Designing a minibinder for a DUF5655 domain-containing protein

The target, from Marinifilaceae: MNGNIQHIFEALLSHLNTYENINITYLKTCVQLNTHATFLSIYTKRDRLELEFQLEREDNFFPIFMCQRISKNRVLHRVALGDLSEFDDQIKIWIDDAYCLIEKKATDN

The 90-residue starting binder: MPEPKTIEEAVEVFRENEEELSDGDSPTFREVVDRLTEDNYDQVDKNLDEIQREHGVTPAQVAAAGALLAQGGVAITKENLDEFFDLLLA

Predicted starting complex, target first:
């Protein structure tokens, strides 16, 4: 039962191992992946993981189920992964873009 | 939701709605954040990463805090956001 979610989480961590300077913060409601700021939040639900990330654009198309602008340049997005097959190249592209967004802001500081 | 006039009142409103304002997928969060003006969006944008990192909160929580401050005419500055989260997390 939880083994499916654990497999998704392990695949996610394997992708994230290609990034540099990542640290993890454990909050009450989620796990945050950070460099100088959070680029990805992982919410563990009963039957799925929900990934939350920021982009400078509005990608409001399937499988995004939440897309909300929160600042001038930041739009919050969420996807839900209930099976390992849903962790595909599109998800990886979004995570890569979110990571690069936060790293770009670090150099601008 | 009540319109807070001070940082302390904004914290109180946040506490009363903490679950909904900590979840970017809630209608309450959407309603609060959608009220931000263009200037307020710029202020949140400038402070988002630093406040999130310093206080260990989520991007959604920072945006909600900024929105509540703005409703009371309180500037969305690093100082005011710091005070907000210092009070909230105390």
């Amino acid at each position: 039962m939880n083994g499916n979610i654990q497999h998704i989480f392990e695949a996610l961590l394997s992708h994230l191992n290609t990034y540099e300077n990542i640290n993890i913060t454990y909050l009450k409601t989620c796990v945050q992946l950070n460099t100088h700021a959070t680029f990805l939040s992982i919410y563990t639900k009963r039957d799925r993981l929900e990934l939350e990330f920021q982009l400078e654009r509005e990608d409001n198309f399937f499988p995004i189920f939440m897309c909300q602008r929160i600042s001038k340049n930041r739009v919050l997005h969420r996807v839900a992964l209930g099976d390992l097959s849903e962790f595909d190249d599109q998800i990886k592209i979004w995570i890569d873009d979110a990571y690069c967004l936060i790293e770009k802001k670090a150099t601008d500081n | 939701m009540p319109e807070p006039k001070t940082i302390e009142e904004a914290v109180e409103v946040f506490r009363e709605n903490e679950e909904e304002l900590s979840d970017g997928d809630s209608p309450t969060f959407r309603e609060v954040v959608d009220r931000l003006t263009e200037d307020n969006y710029d202020q949140v944008d400038k402070n988002l990463d630093e406040i999130q990192r310093e206080h260990g909160v989520t991007p959604a929580q920072v945006a909600a805090a900024g929105a509540l401050l703005a409703q009371g005419g309180v500037a969305i500055t690093k100082e005011n956001l710091d005070e907000f989260f210092d009070l909230l997390l105390a």

The site spans target strands carrying Met66, Gln68, Ile70 and Arg74, and loops carrying Thr38, Lys72 and Asn73. The binder meets it mainly through helix 3, helped by helices 2 and 4 and nearby loops. All complexes here are modeled, and all binding outcomes are predicted rather than measured.

Each trial mutates the reference, the best binder so far, which stays in place until a variant outperforms it.

Trial 1. Problem: Gln52, on helix 3, rests against target Thr38 and hydrogen-bonds to it. What does Q52R do? Solution: It underperforms the reference by far in silico. No reliable binding arrangement emerges, perhaps because long, positive arginine fits poorly beside Thr38.

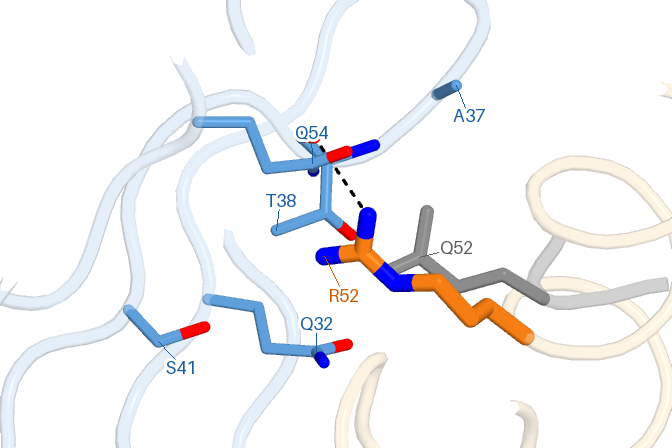
Q52R near target Gln32, Thr38 and Gln54, with the old side chain gray, the new one orange and target residues blue. Throughout, dashed lines are the polar contacts of just the one model drawn; the text goes by what most predictions agree on, which may be fewer bonds.

Trial 2. Problem: Leu48 on helix 3 lies against target Arg74, and Ala63 on helix 4 against target Ile70. How do L48Q and A63S fare together? Solution: The pair underperforms in silico. Both contacts survive, and Ser63 hydrogen-bonds to Ile70's backbone, but packing against target His36 and Thr38 is lost. Burying polar groups may be costly at either position.

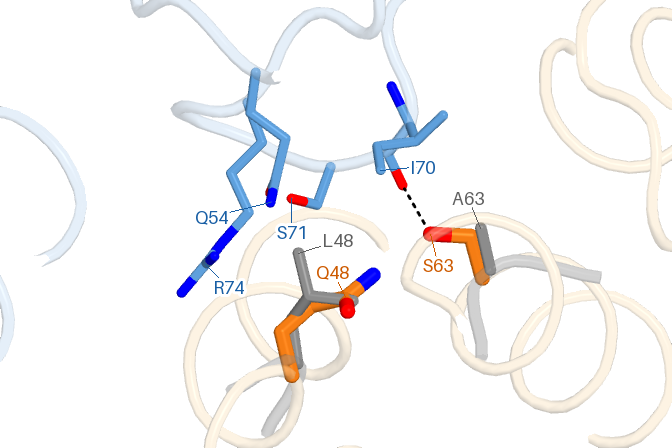
L48Q and A63S with target Ile70 and Arg74.

Trial 3. Problem: Asp45, on helix 3, nestles against target Ser71, Lys72 and Asn73, hydrogen-bonding to Ser71 and Asn73. What follows from D45W? Solution: In silico, the variant underperforms heavily. The binder shifts, and tryptophan meets target Thr38, Gln54 and Leu76 instead. The bulky ring probably cannot reproduce aspartate's polar network.

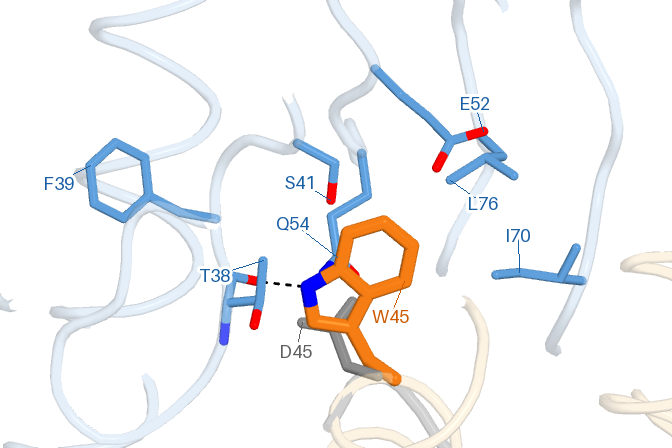
D45W with target Thr38, Gln54 and Leu76, the old binder overlaid on the new pose.

Trial 4. Problem: Asp25, in a binder loop, only grazes target Phe65, Met66 and Arg78. How does D25N compare? Solution: It outperforms the reference in silico and is carried forward. Asn25 settles against Met66, and binder Arg30 against target Gln68. A neutral amide likely suits this partly hydrophobic patch better than a charge.

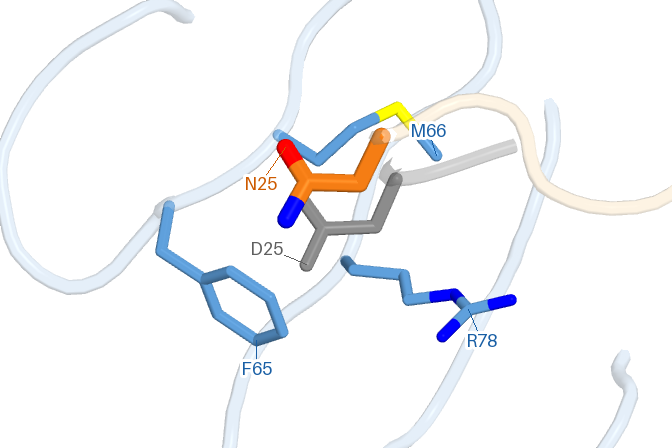
D25N beside target Phe65, Met66 and Arg78.

Trial 5. Problem: Binder Leu48 leans on target Arg74. What happens with L48Y? Solution: The mutation underperforms by a wide margin in silico. Tyrosine keeps Arg74 and hydrogen-bonds to target Gln54, but binder Pro59 loses its contact with Gln54. The ring may crowd its neighbors, outweighing the added bond.

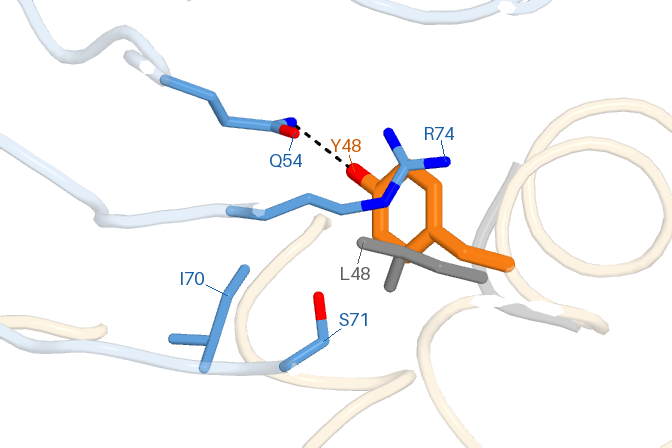
L48Y with target Gln54 and Arg74.

Trial 6. Problem: Asp42, on helix 3, forms a salt bridge with target Lys72, while binder Ala63 touches target Ile70. What comes of D42Y with A63L? Solution: Together they underperform severely in silico, and the binder cannot be placed with confidence. Removing the charge, crowding Ile70, or both could be responsible.

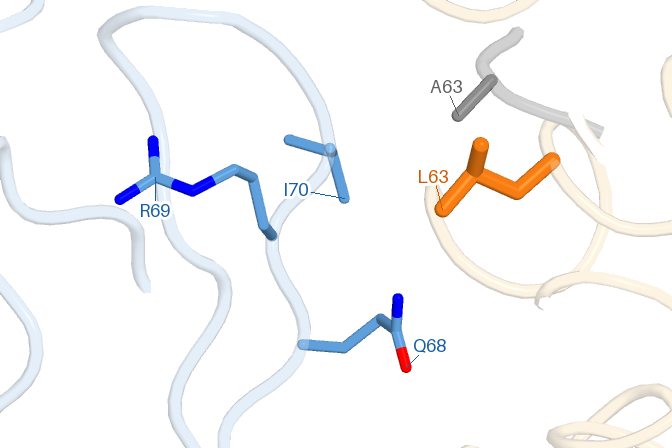
A63L near target Gln68, Arg69 and Ile70.

Trial 7. Problem: Asp34, on helix 2, hydrogen-bonds to target Gln68, and binder Ala63 sits on target Ile70. Where do D34L and A63V leave the design? Solution: It underperforms greatly in silico. Val63 still touches Ile70, but Leu34 has no stable partner, and binder Phe29 and Arg30 stop packing against Gln68. Loosening around Gln68 may be the cause, though valine's bulk could contribute.

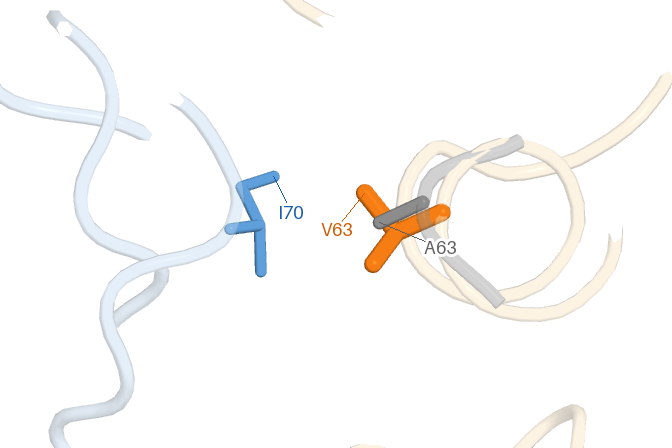
A63V beside target Ile70.

Trial 8. Problem: Gly56, in a binder loop, brushes target Leu27. What is the effect of G56R? Solution: The variant performs about the same in silico and is not kept. Arginine only skims target Thr25 and Leu27, suggesting a peripheral position.

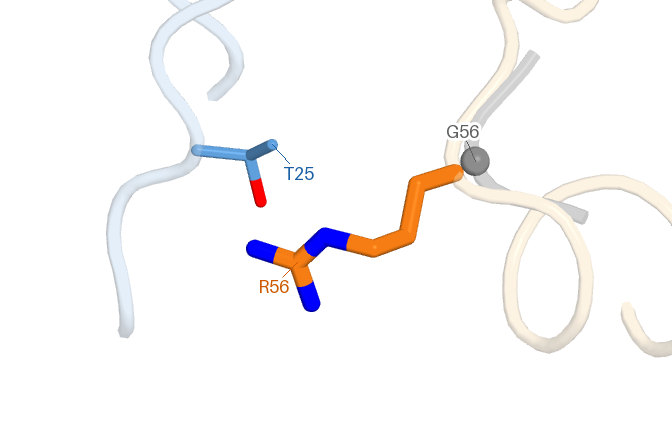
G56R near target Thr25.

Trial 9. Problem: Ala60, on helix 4, scarcely reaches target Leu76. How does A60V fare? Solution: In silico it roughly matches the reference, so alanine stays. Valine makes only glancing contact with target Glu52 and Leu76, probably too little to matter.

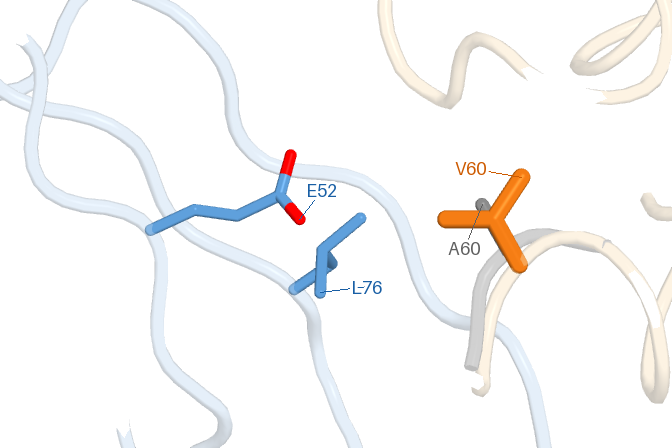
A60V with target Glu52 and Leu76.

Trial 10. Problem: Binder Leu48 rests on target Arg74. What does L48R bring? Solution: It underperforms sharply in silico. The binder moves, Arg48 hardly meets the target, and the links from binder Asp23 to target Arg78 and binder Asp34 to target Gln68 break. Repulsion from Arg74, along with the extra length, is a plausible cause.

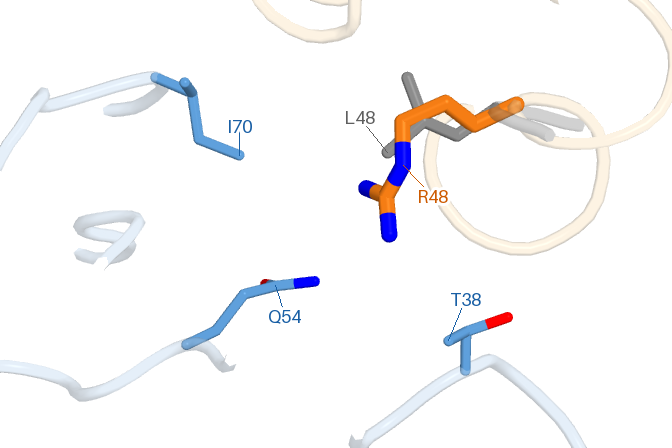
L48R with target Thr38, Gln54 and Ile70, the old binder overlaid on the new pose.

Trial 11. Problem: Asp49, on helix 3, touches target Ala37, hydrogen-bonds to His36 and forms a salt bridge with Arg74. What results from D49N? Solution: The variant underperforms in silico. Asparagine retains His36 and Ala37 but offers Arg74 a hydrogen bond in place of the salt bridge. Since the shapes are similar, charge likely makes the difference.

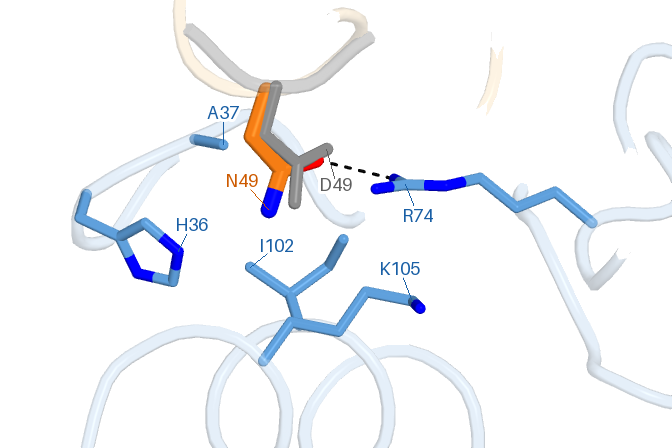
D49N among target His36, Ala37 and Arg74.

Trial 12. Problem: Arg30, on helix 2, lies along target Gln68. How does R30N compare? Solution: This mutation underperforms the reference in silico. Asparagine only just reaches Gln68, apparently being too short to replace arginine's packing.

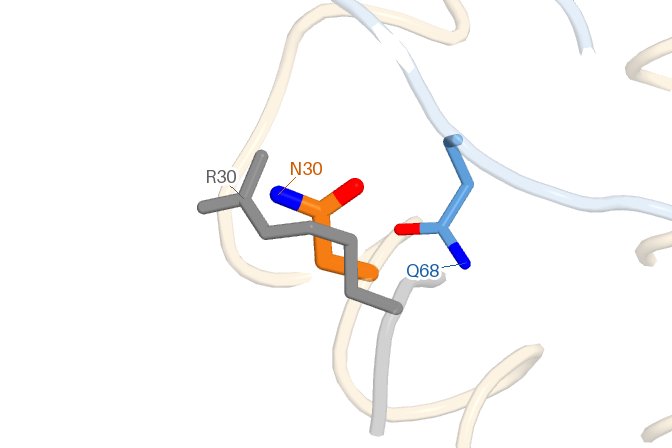
R30N beside target Gln68.

Trial 13. Problem: Binder Gln52 hydrogen-bonds to the side chain and backbone of target Thr38. What happens with Q52N? Solution: The variant outperforms in silico and becomes the reference. Asparagine preserves those bonds, while binder Val33 gains contact with target Gln68 and Ile70, and binder Asp45 a salt bridge with target Arg74. The shorter side chain may seat the binder better, though its own contacts do not explain the gain.

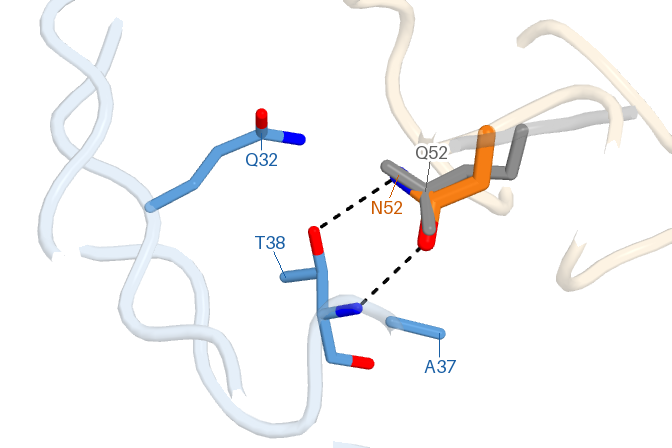
Q52N with target Gln32, Ala37 and Thr38.

Trial 14. Problem: Binder Asn52 now supplies the hydrogen bonds to target Thr38. What does N52D do? Solution: In silico, it underperforms. Aspartate keeps the bonds and adds packing against Thr38, so the contacts offer no explanation. Partly burying a charge may carry a cost.

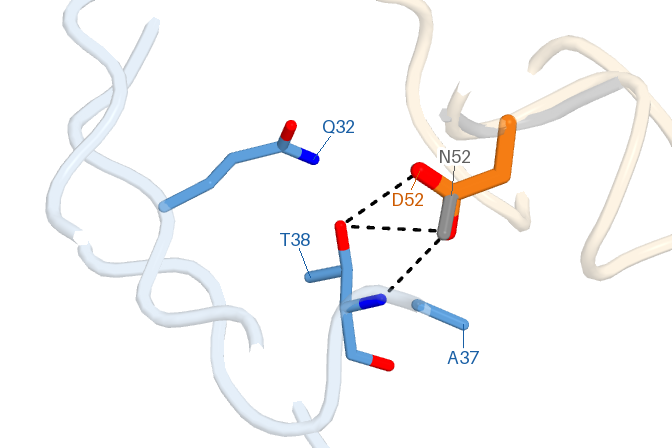
N52D with target Gln32, Ala37 and Thr38.

Trial 15. Problem: Binder Asp45 engages target Ser71 through Asn73 and pairs with Arg74 and Lys105, while binder Asn52 bonds to target Thr38. How do D45K and N52Y fare? Solution: They underperform drastically in silico, leaving no dependable model of the complex. Lysine could be repelled by the positive patch and tyrosine could crowd Thr38, but their effects cannot be separated.

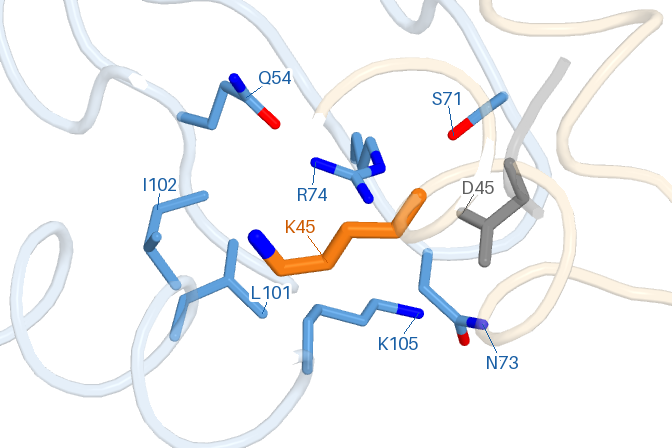
D45K near target Ser71, Asn73, Arg74 and Lys105, the variant overlaid on the earlier design's pose.

Trial 16. Problem: Tyr41, on helix 3, covers target Arg69 through Lys72, and binder Leu48 touches target Arg74. What follows from Y41S with L48W? Solution: The combination underperforms by far in silico. Ser41 keeps only contact with Ser71 and a hydrogen bond to Lys72's backbone, while Trp48 meets target Gln54 and Arg74. Lost aromatic coverage and added bulk may both hurt.

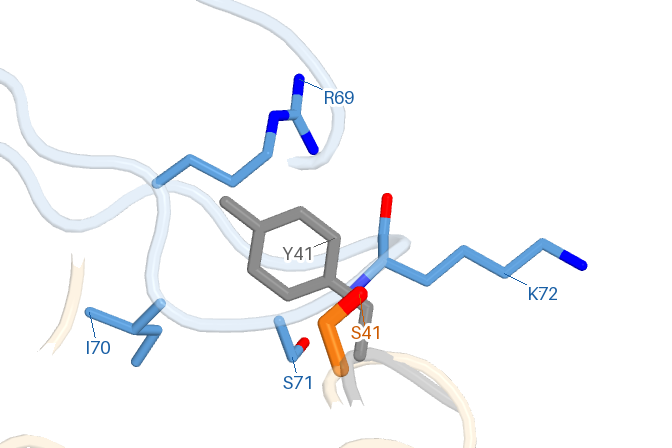
Y41S along target Arg69, Ile70, Ser71 and Lys72.

Trial 17. Problem: Gly24, in a binder loop, grazes target Glu52, Met66 and Arg78, and binder Leu48 lies against target Arg74. What comes of G24A with L48I? Solution: The pair outperforms the reference in silico, and both are kept. Ala24 fits against target Met66 and Gln68, and Ile48 retains Arg74. The added methyl may fill a gap, but neither mutation is tested alone.

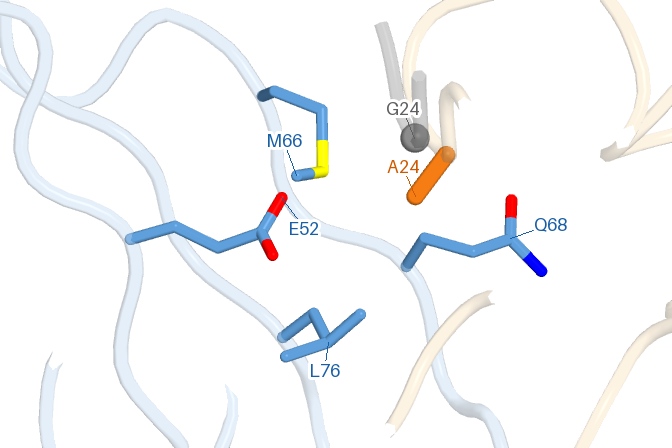
G24A with target Glu52, Met66, Gln68 and Leu76.

The best design carries G24A, D25N, L48I and Q52N, and far outperforms the start in silico, with a confidently predicted interface.

Its sequence: MPEPKTIEEAVEVFRENEEELSDANSPTFREVVDRLTEDNYDQVDKNIDEINREHGVTPAQVAAAGALLAQGGVAITKENLDEFFDLLLA

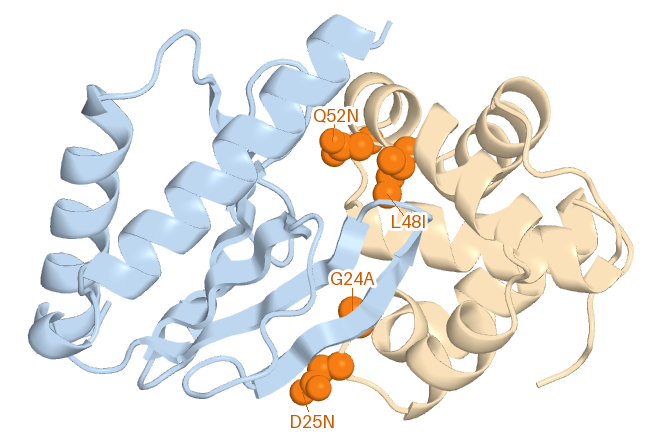
The final complex, with the target pale blue, the binder pale orange and side chains that differ from the start as orange spheres.

The predictions favor a binder whose helix 3 answers the target's positive patch with acids: Asp42 for target Lys72, Asp45 for Arg74, Lys105 and the polar Ser71 and Asn73, and Asp49 for Arg74. They also favor a short, neutral amide at binder position 52, facing target Thr38. On the evidence of paired mutations, an aromatic at 41 and a small alanine at 63 appear to suit the surface around target Ile70.

Near target Met66, the preferred binder loop has alanine at 24 and neutral asparagine at 25, with Asp23 pairing with target Arg78. The binder's long Arg30 and hydrogen-bonding Asp34 serve target Gln68, and position 48 does best with a medium aliphatic side chain, leucine or isoleucine. The models argue against rings or positive charges at 45 and 48, bulk or charge at 52, shortening 30 and neutralizing 49.